The target is a RelE/ParE family toxin from a type II toxin-antitoxin system in Gemmataceae bacteria, possibly one domain of a longer protein. The site is a mostly helical surface where charged side chains lie beside a hydrophobic patch.

Target sequence: MTHRFLPQARAEFDRAVDWYDAQQPPMGDDFINEVYATVQRMVGGPQAFPRANRPPAGREVCVAKVHRFEYLVYYEVTATELLILCVTHGKRGRHPWRQRLP

The binder is a 113-residue nanobody, numbered sequentially along its chain rather than by an antibody scheme.

Starting binder sequence: QVQLVESGGGLVQPGRSLRLSCAASGYSISRRSMAWYRQAPGKQRELVASIGSFGELDYADSVKGRFTISRDNGKNTVYLQMNSLKPEDTAVYYCNVRYSDYWGQGTQVTVSS

The predicted pose of the binder on its target:
């Protein structure tokens, strides 16, 4: 199964990497490693992760926690791919995955 | 000190090719999201191509199929292969670590008869 980041999720991930590099290099590499490991677990077992709360009718969105960094990865499995909707810190007040469903 | 240095620009005829290079020093670009932007006179800087941490490729519609971004981690260098060049590709091309303040000084590409 292949995966794809939505442009907004890609941007969130890239900004997070830059932020961690600015705090203490090589923290950006550590973050990339943990997100990569999380994505590999998602691809290998897409049904093994908790559901996000209150999805739109007929939609199923899952959420995976990135180890160490308190980031959440929201995704949906489509007919052709695993689509990453949102990469956001768990303590942030808004997780905008609902607005991004195809 | 972080430096990004672009090279490979020049004056070429329409239909020809150029290969731009962006060599980084003081910063490892491996597994980073890297981008090429361009700016023509009187226009805003626009994204041309990017390569992400997982190898994801993205291209502006105006260059898709003609330009290819790539990375050589061993040389800490990002490339932009520019084929089938058109006059509208004339611009200063900049290398950037995406969403950072790290920018190169730019390299001029001029496509003219």
């Amino acid at each position: 199964m292949t995966h794809r980041f939505l442009p907004q999720a890609r941007a969130e991930f890239d900004r997070a990497v830059d932020w961690y590099d600015a705090q203490q290099p090589p923290m950006g590499d550590d973050f990339i490693n943990e997100v990569y490991a999380t994505v590999q677990r998602m691809v290998g077992g897409p049904q093994a992760f908790p559901r996000a709360n209150r999805p739109p009718a007929g939609r199923e969105v899952c959420v995976a926690k990135v180890h160490r960094f308190e980031y959440l990865v929201y995704y949906e499995v489509t007919a052709t791919e695993l689509l990453i909707l949102c990469v956001t810190h768990g303590k942030r007040g808004r997780h905008p995955w609902r607005q991004r469903l195809p | 000190q972080v430096q990004l240095v672009e090279s490979g620009g020049g004056l070429v005829q329409p239909g020809r090719s150029l290969r731009l290079s962006c060599a980084a020093s003081g910063y490892s670009i491996s597994r980073r999201s890297m981008a090429w932007y361009r700016q023509a006179p009187g226009k805003q800087r626009e994204l041309v191509a990017s390569i992400g941490s997982f190898g994801e490729l993205d291209y502006a519609d105006s260059v898709k199929g003609r330009f290819t971004i790539s990375r050589d981690n061993g040389k800490n260098t990002v490339y932009l292969q520019m084929n089938s060049l058109k006059p509208e590709d004339t611009a200063v091309y900049y290398c950037n670590v995406r969403y950072s303040d790290y920018w190169g000084q730019g390299t001029q590409v001029t496509v003219s008869s």

On the target, the helical part of the site runs from R10 to D21 and from G28 to V39, while H3 and F5 contribute from a strand. Every structure and binding outcome here is computed, not measured. Each round makes one mutation in the reference, meaning the best design so far.

## Round 1: position 33

Binder S33, in CDR1, rests against target D14 and hydrogen bonds to it. Would S to D at position 33 make a stronger or a weaker candidate?

Much weaker, the prediction says, and the variant has no reliable placement on the target. A carboxylate beside D14 probably trades a hydrogen bond for repulsion. We keep the starting design.

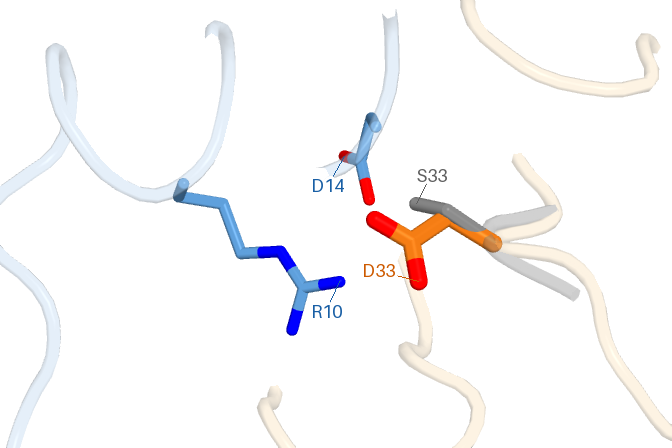
S to D at position 33, overlaid on the earlier pose near R10 and D14, with the old side chain gray, the new one orange and target residues blue. Throughout, dashed lines are the polar contacts of just the one model drawn; the text counts only contacts that most of the models share.

## Round 2: position 31

Binder R31, also in CDR1, leans on target I32 and hydrogen bonds to N33. Should R to K at position 31 bind worse than the reference?

No, it is predicted to bind better, and K31 joins the reference. Lysine keeps both interactions, offering a carbon chain to I32 and an amine to N33. Its slimmer tip may fit more easily, but the contacts alone do not explain the gain.

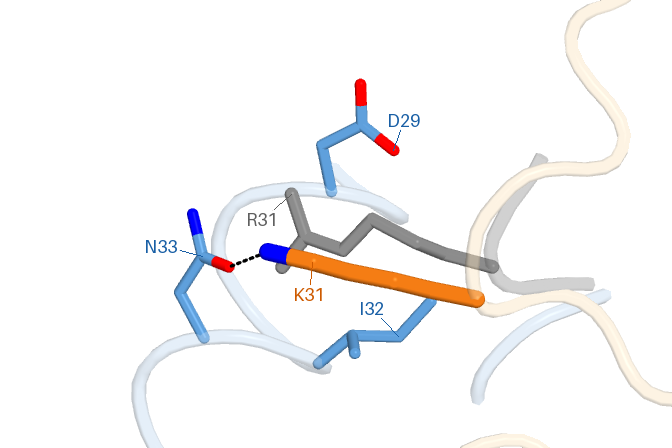
R to K at position 31, with target D29, I32 and N33.

## Round 3: position 33

In the new reference, binder S33 hydrogen bonds to target R10 as well as D14. Does S to A at position 33 weaken or strengthen binding?

It greatly weakens predicted binding, leaving no trustworthy pose. Alanine adds neither bulk nor charge, so the missing hydroxyl is the likely cause. Serine stays.

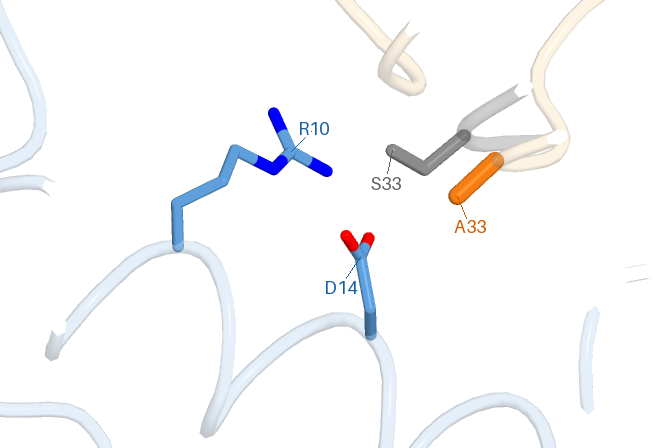
S to A at position 33, with target R10 and D14.

## Round 4: position 33

Binder S33 still bonds to those oppositely charged target residues, R10 and D14. Does S to E at position 33 undermine what the reference does well?

Yes, severely in the prediction, and the binding arrangement becomes uncertain. Glutamate could in principle pair with R10, but it probably brings too much length and a negative charge too near D14. We discard it.

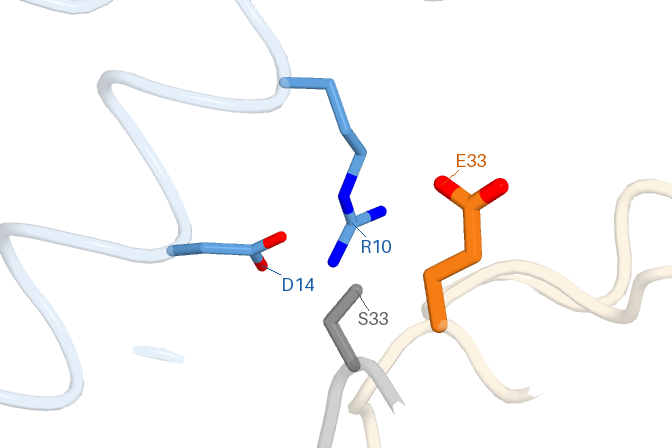
S to E at position 33, with target R10 and D14.

## Round 5: position 56

Binder E56, in CDR2, lies against target F5. Is E to P at position 56 likely to harm binding?

Yes, it is predicted to be very harmful, with no dependable pose. Proline restricts the backbone and removes a charge, and either change might unsettle the loop that also carries binder F54. We keep E56.

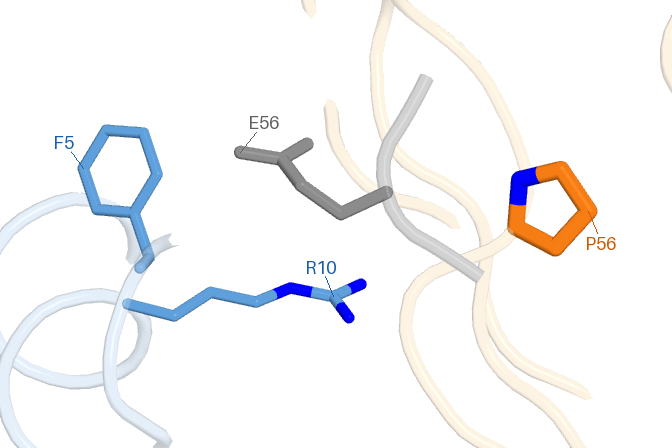
E to P at position 56, overlaid on the earlier pose near target F5 and R10.

## Round 6: position 32

Binder R32, in CDR1, touches target V17 and I32 and forms salt bridges with D21 and D29. What word describes the consequence of R to Q at position 32?

Decline, and the predicted decline is steep. The variant cannot be placed with confidence. Shorter, neutral glutamine presumably cannot replace a side chain that both covers hydrophobic surface and pairs with the aspartates, so R32 remains.

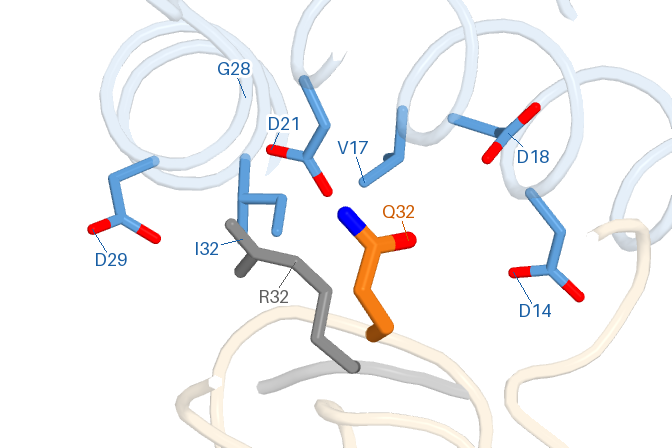
R to Q at position 32, overlaid on the earlier pose near target V17, D21, D29 and I32.

## Round 7: position 50

Binder S50, in CDR2, hydrogen bonds to target R10. Would S to K at position 50 give a stronger or a weaker candidate?

A far weaker one, it seems from the modelling, which finds no convincing pose. Lysine likely places a positive charge against the positive R10, where serine could accept a hydrogen bond. The reference stands.

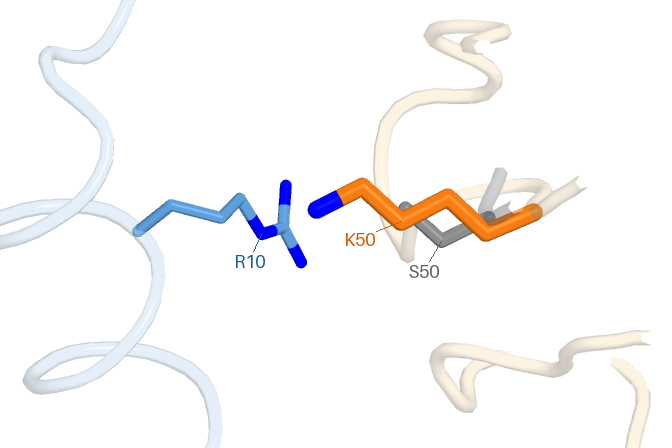
S to K at position 50, with target R10.

## Round 8: position 53

Binder S53, in CDR2, sits against the ring of target F13. Should we expect S to I at position 53 to bind worse than the reference?

Yes, much worse by prediction, and its placement is unresolved. A hydrophobic side chain sounds suitable beside phenylalanine, but branched isoleucine may need more room than this spot offers. We retain S53.

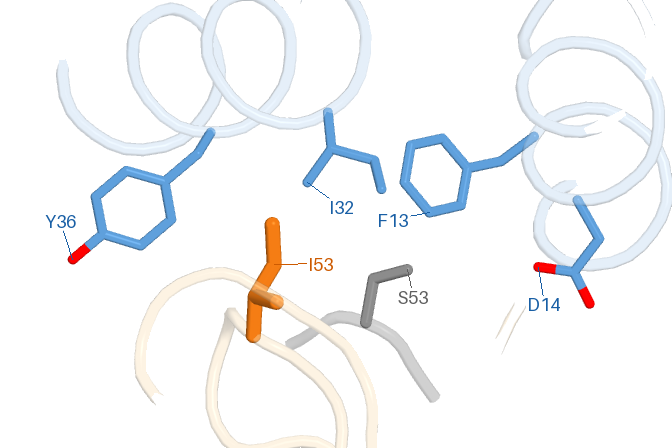
S to I at position 53, with target F13, D14, I32 and Y36.

## Round 9: position 33

We return to binder S33 and its hydrogen bonds with target R10 and D14. Does S to R at position 33 strengthen or weaken binding?

It sharply weakens computed binding, and no credible pose emerges. Arginine complements D14 in charge, yet it is probably too large here and may repel R10. Serine stays.

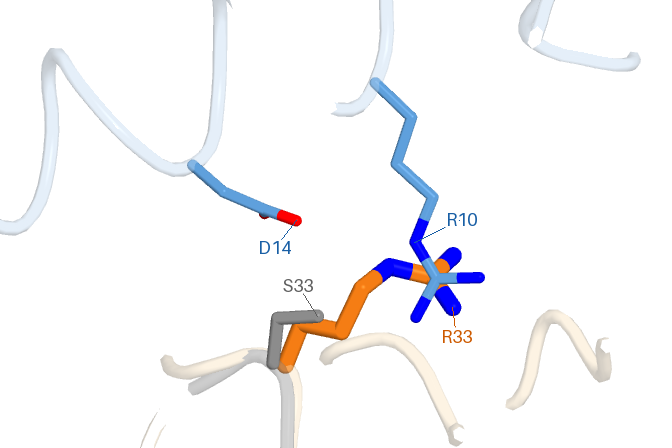
S to R at position 33, overlaid on the earlier pose near target R10 and D14.

## Round 10: position 27

Binder Y27, in CDR1, hydrogen bonds to target D21. Does Y to T at position 27 undermine the reference?

Yes, it is predicted to do so badly, leaving the pose in doubt. Threonine has a hydroxyl too, but likely cannot carry it as far as D21, and the lost ring may also have supported the loop. We keep Y27.

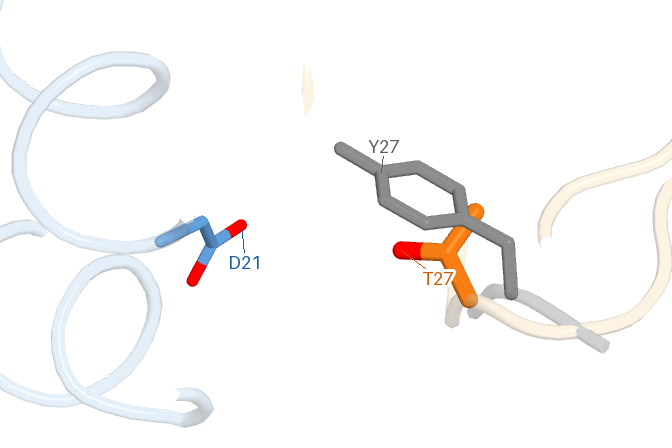
Y to T at position 27, with target D21.

## Round 11: position 50

Binder S50 still makes its hydrogen bond to target R10. Is S to Y at position 50 likely to be harmful?

No, it is predicted to be beneficial, and Y50 enters the reference. The tyrosine lies against R10 and D14 and hydrogen bonds to D14. Binder D58 now contacts R10 and forms a salt bridge with it, while binder S33 loses its bond to R10 and its packing against D14, keeping the hydrogen bond to D14. An uncharged ring with a polar tip seems to serve both target residues without the repulsion suspected for lysine.

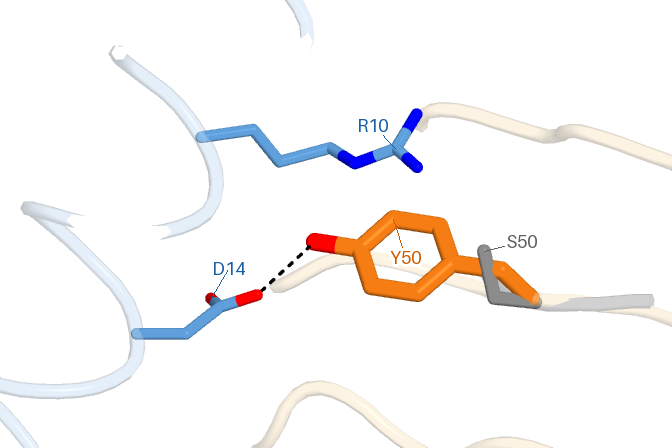
S to Y at position 50, with target R10 and D14.

## Round 12: position 99

Binder Y99, in CDR3, covers target A11, D14 and R15. What follows from Y to N at position 99?

A decline in predicted binding, so Y99 stays. Asparagine still touches D14 and R15 but no longer reaches A11, and binder Y50 loses its packing against D14. The broad ring probably covers this helical surface better than a small amide can.

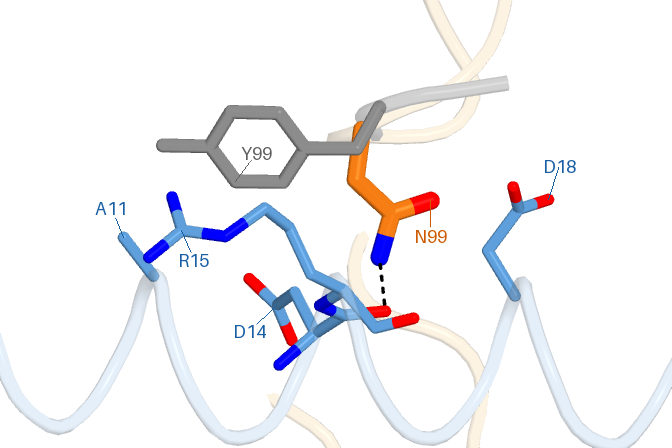
Y to N at position 99, with target A11, D14, R15 and D18.

## Round 13: position 56

Binder E56 now only grazes target F5. Would E to Y at position 56 be a stronger or a weaker candidate?

Far weaker, according to the prediction, with no settled pose. So light a contact does not explain so large a loss. Both proline and tyrosine remove a negative charge in the neighborhood of target R10, which might matter, though they could also disturb the loop in different ways. E56 remains.

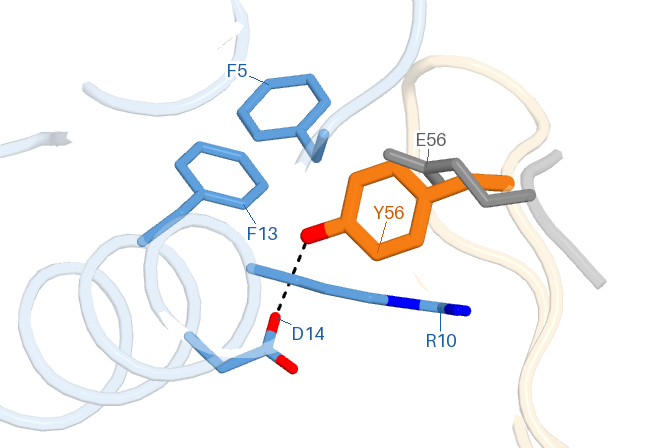
E to Y at position 56, with target F5, R10, F13 and D14.

## Round 14: position 33

With Y50 present, binder S33 hydrogen bonds only to target D14. In this setting, should S to R at position 33 bind worse than the reference?

Yes, it is again predicted to be far worse, and again cannot be reliably positioned. The changed surroundings apparently still leave no room for arginine, so we keep serine.

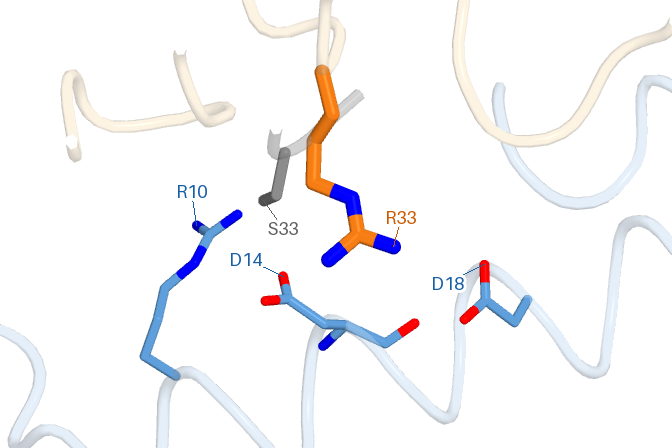
S to R at position 33, with target R10, D14 and D18.

## Round 15: position 98

Binder R98, in CDR3, rests against target D14. Does R to V at position 98 weaken or strengthen binding?

It strengthens predicted binding, and V98 is carried forward. Valine keeps the contact with D14. Notice that the arginine, despite its opposite charge, made no salt bridge there. A compact side chain may supply the same packing with less crowding, although the contacts do not settle the reason.

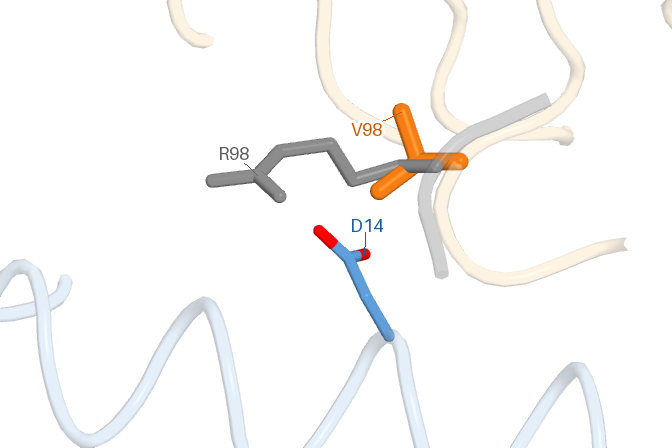
R to V at position 98, with target D14.

## Round 16: position 100

Binder S100, in CDR3, just brushes target D18. Does S to N at position 100 undermine what the reference achieves?

No, it keeps pace in the prediction. Asparagine gains a hydrogen bond to D18, but that bond may merely replace one with water. With no clear advantage, S100 stays.

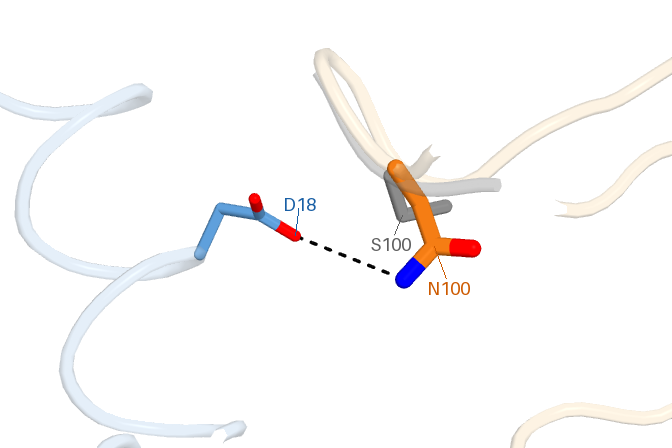
S to N at position 100, with target D18.

## Round 17: position 54

Binder F54, in CDR2, nestles among target F5, F13, V35 and Y36. Is F to Y at position 54 likely to harm binding?

Yes, the expected harm is large, and the pose becomes unreliable. The only addition is a hydroxyl, which probably finds neither space nor a polar partner in this hydrophobic patch. We keep F54.

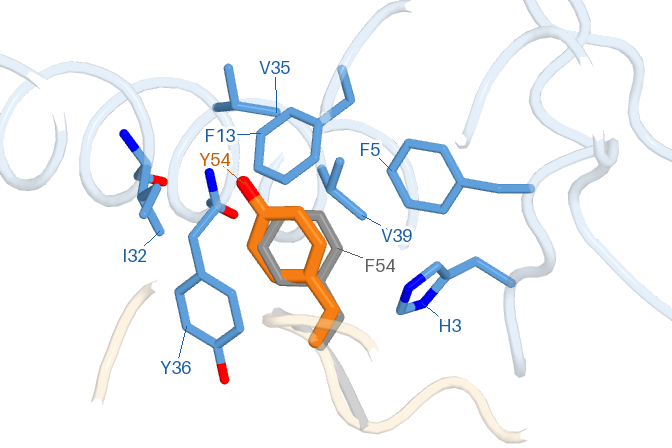
F to Y at position 54, overlaid on the earlier pose near target F5, F13, V35 and Y36.

## Round 18: position 50

Binder Y50 contacts target R10 and D14 and hydrogen bonds to D14. With V98 in place, what word sums up Y to S at position 50?

Decline, as computed, so Y50 stays. Serine recovers its hydrogen bond to R10, and binder E56 now touches R10 too. However, binder D58 loses its contact and salt bridge with R10, and binder K31 loses its bond to target N33. This supports the inference that tyrosine helps organize the interface beyond its own contacts.

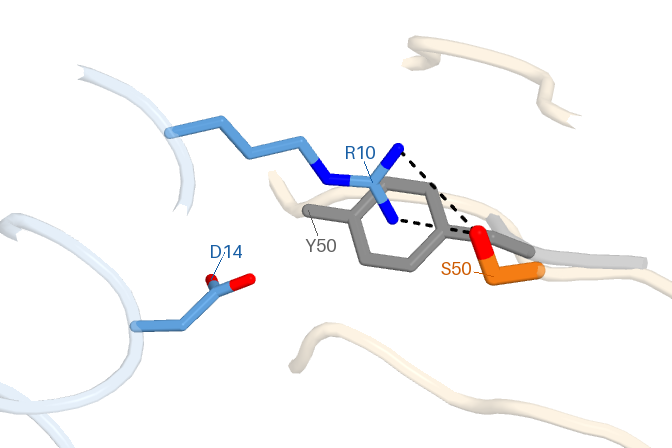
Y to S at position 50, with target R10 and D14.

## Round 19: position 33

Binder S33 continues to hydrogen bond to target D14. Would S to T at position 33 make a stronger or a weaker candidate?

Much weaker, the prediction indicates, so S33 remains. Threonine keeps the hydrogen bond and also presses against D14. Yet binder Y27 loses its bond to target D21, while Y50 and D58 lose their packing against D14 and R10, respectively. Even an extra methyl group seems enough to shift the fit, suggesting that this position needs both a hydroxyl and very little bulk.

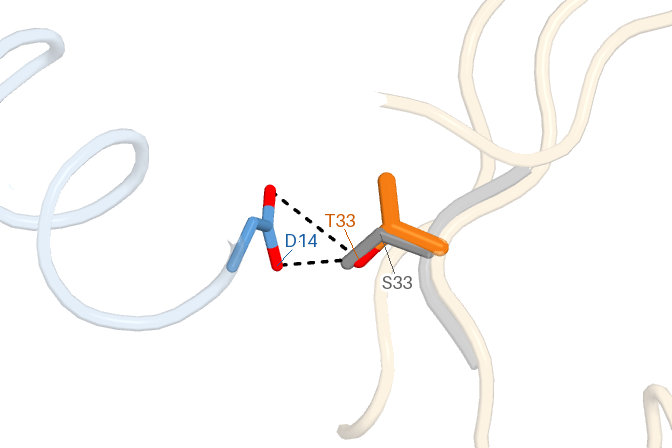
S to T at position 33, with target D14.

## What the predictions favor

The best design carries R to K at position 31, S to Y at position 50 and R to V at position 98. It is predicted to bind far better than the start, with moderate confidence in the modelled interface.

Final binder sequence: QVQLVESGGGLVQPGRSLRLSCAASGYSISKRSMAWYRQAPGKQRELVAYIGSFGELDYADSVKGRFTISRDNGKNTVYLQMNSLKPEDTAVYYCNVVYSDYWGQGTQVTVSS

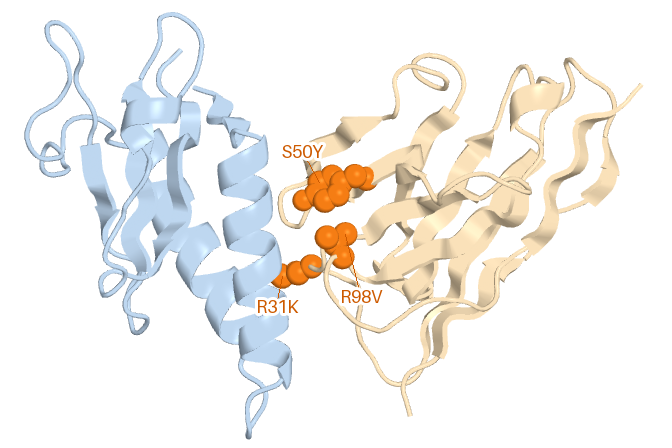
The final complex, with the target pale blue, the binder pale orange and side chains that differ from the start as orange spheres.

Around target R10 and D14, the predictions favor a small hydroxyl at binder position 33, a tyrosine at 50 and a compact valine at 98. Binder D58 supplies the charge partner for R10, and the ring of Y99 covers target A11, D14, R15 and D18, hydrogen bonding to R15 in the final model.

Toward target D21 and D29, they favor the long, positive binder R32, with Y27 reaching D21 and K31 meeting I32 and N33. The target's hydrophobic patch of F5, F13, V35 and Y36 prefers the plain ring of binder F54, with a small S53 alongside.

The changes to avoid are replacing binder S33, removing the charge at 32, shortening the tyrosines at 27, 50 or 99, and introducing lysine at 50, branched bulk at 53, a hydroxyl at 54, or proline or tyrosine at 56. On this surface, the predictions appear to reward a close fit more than an extra hydrogen bond or an opposite charge alone.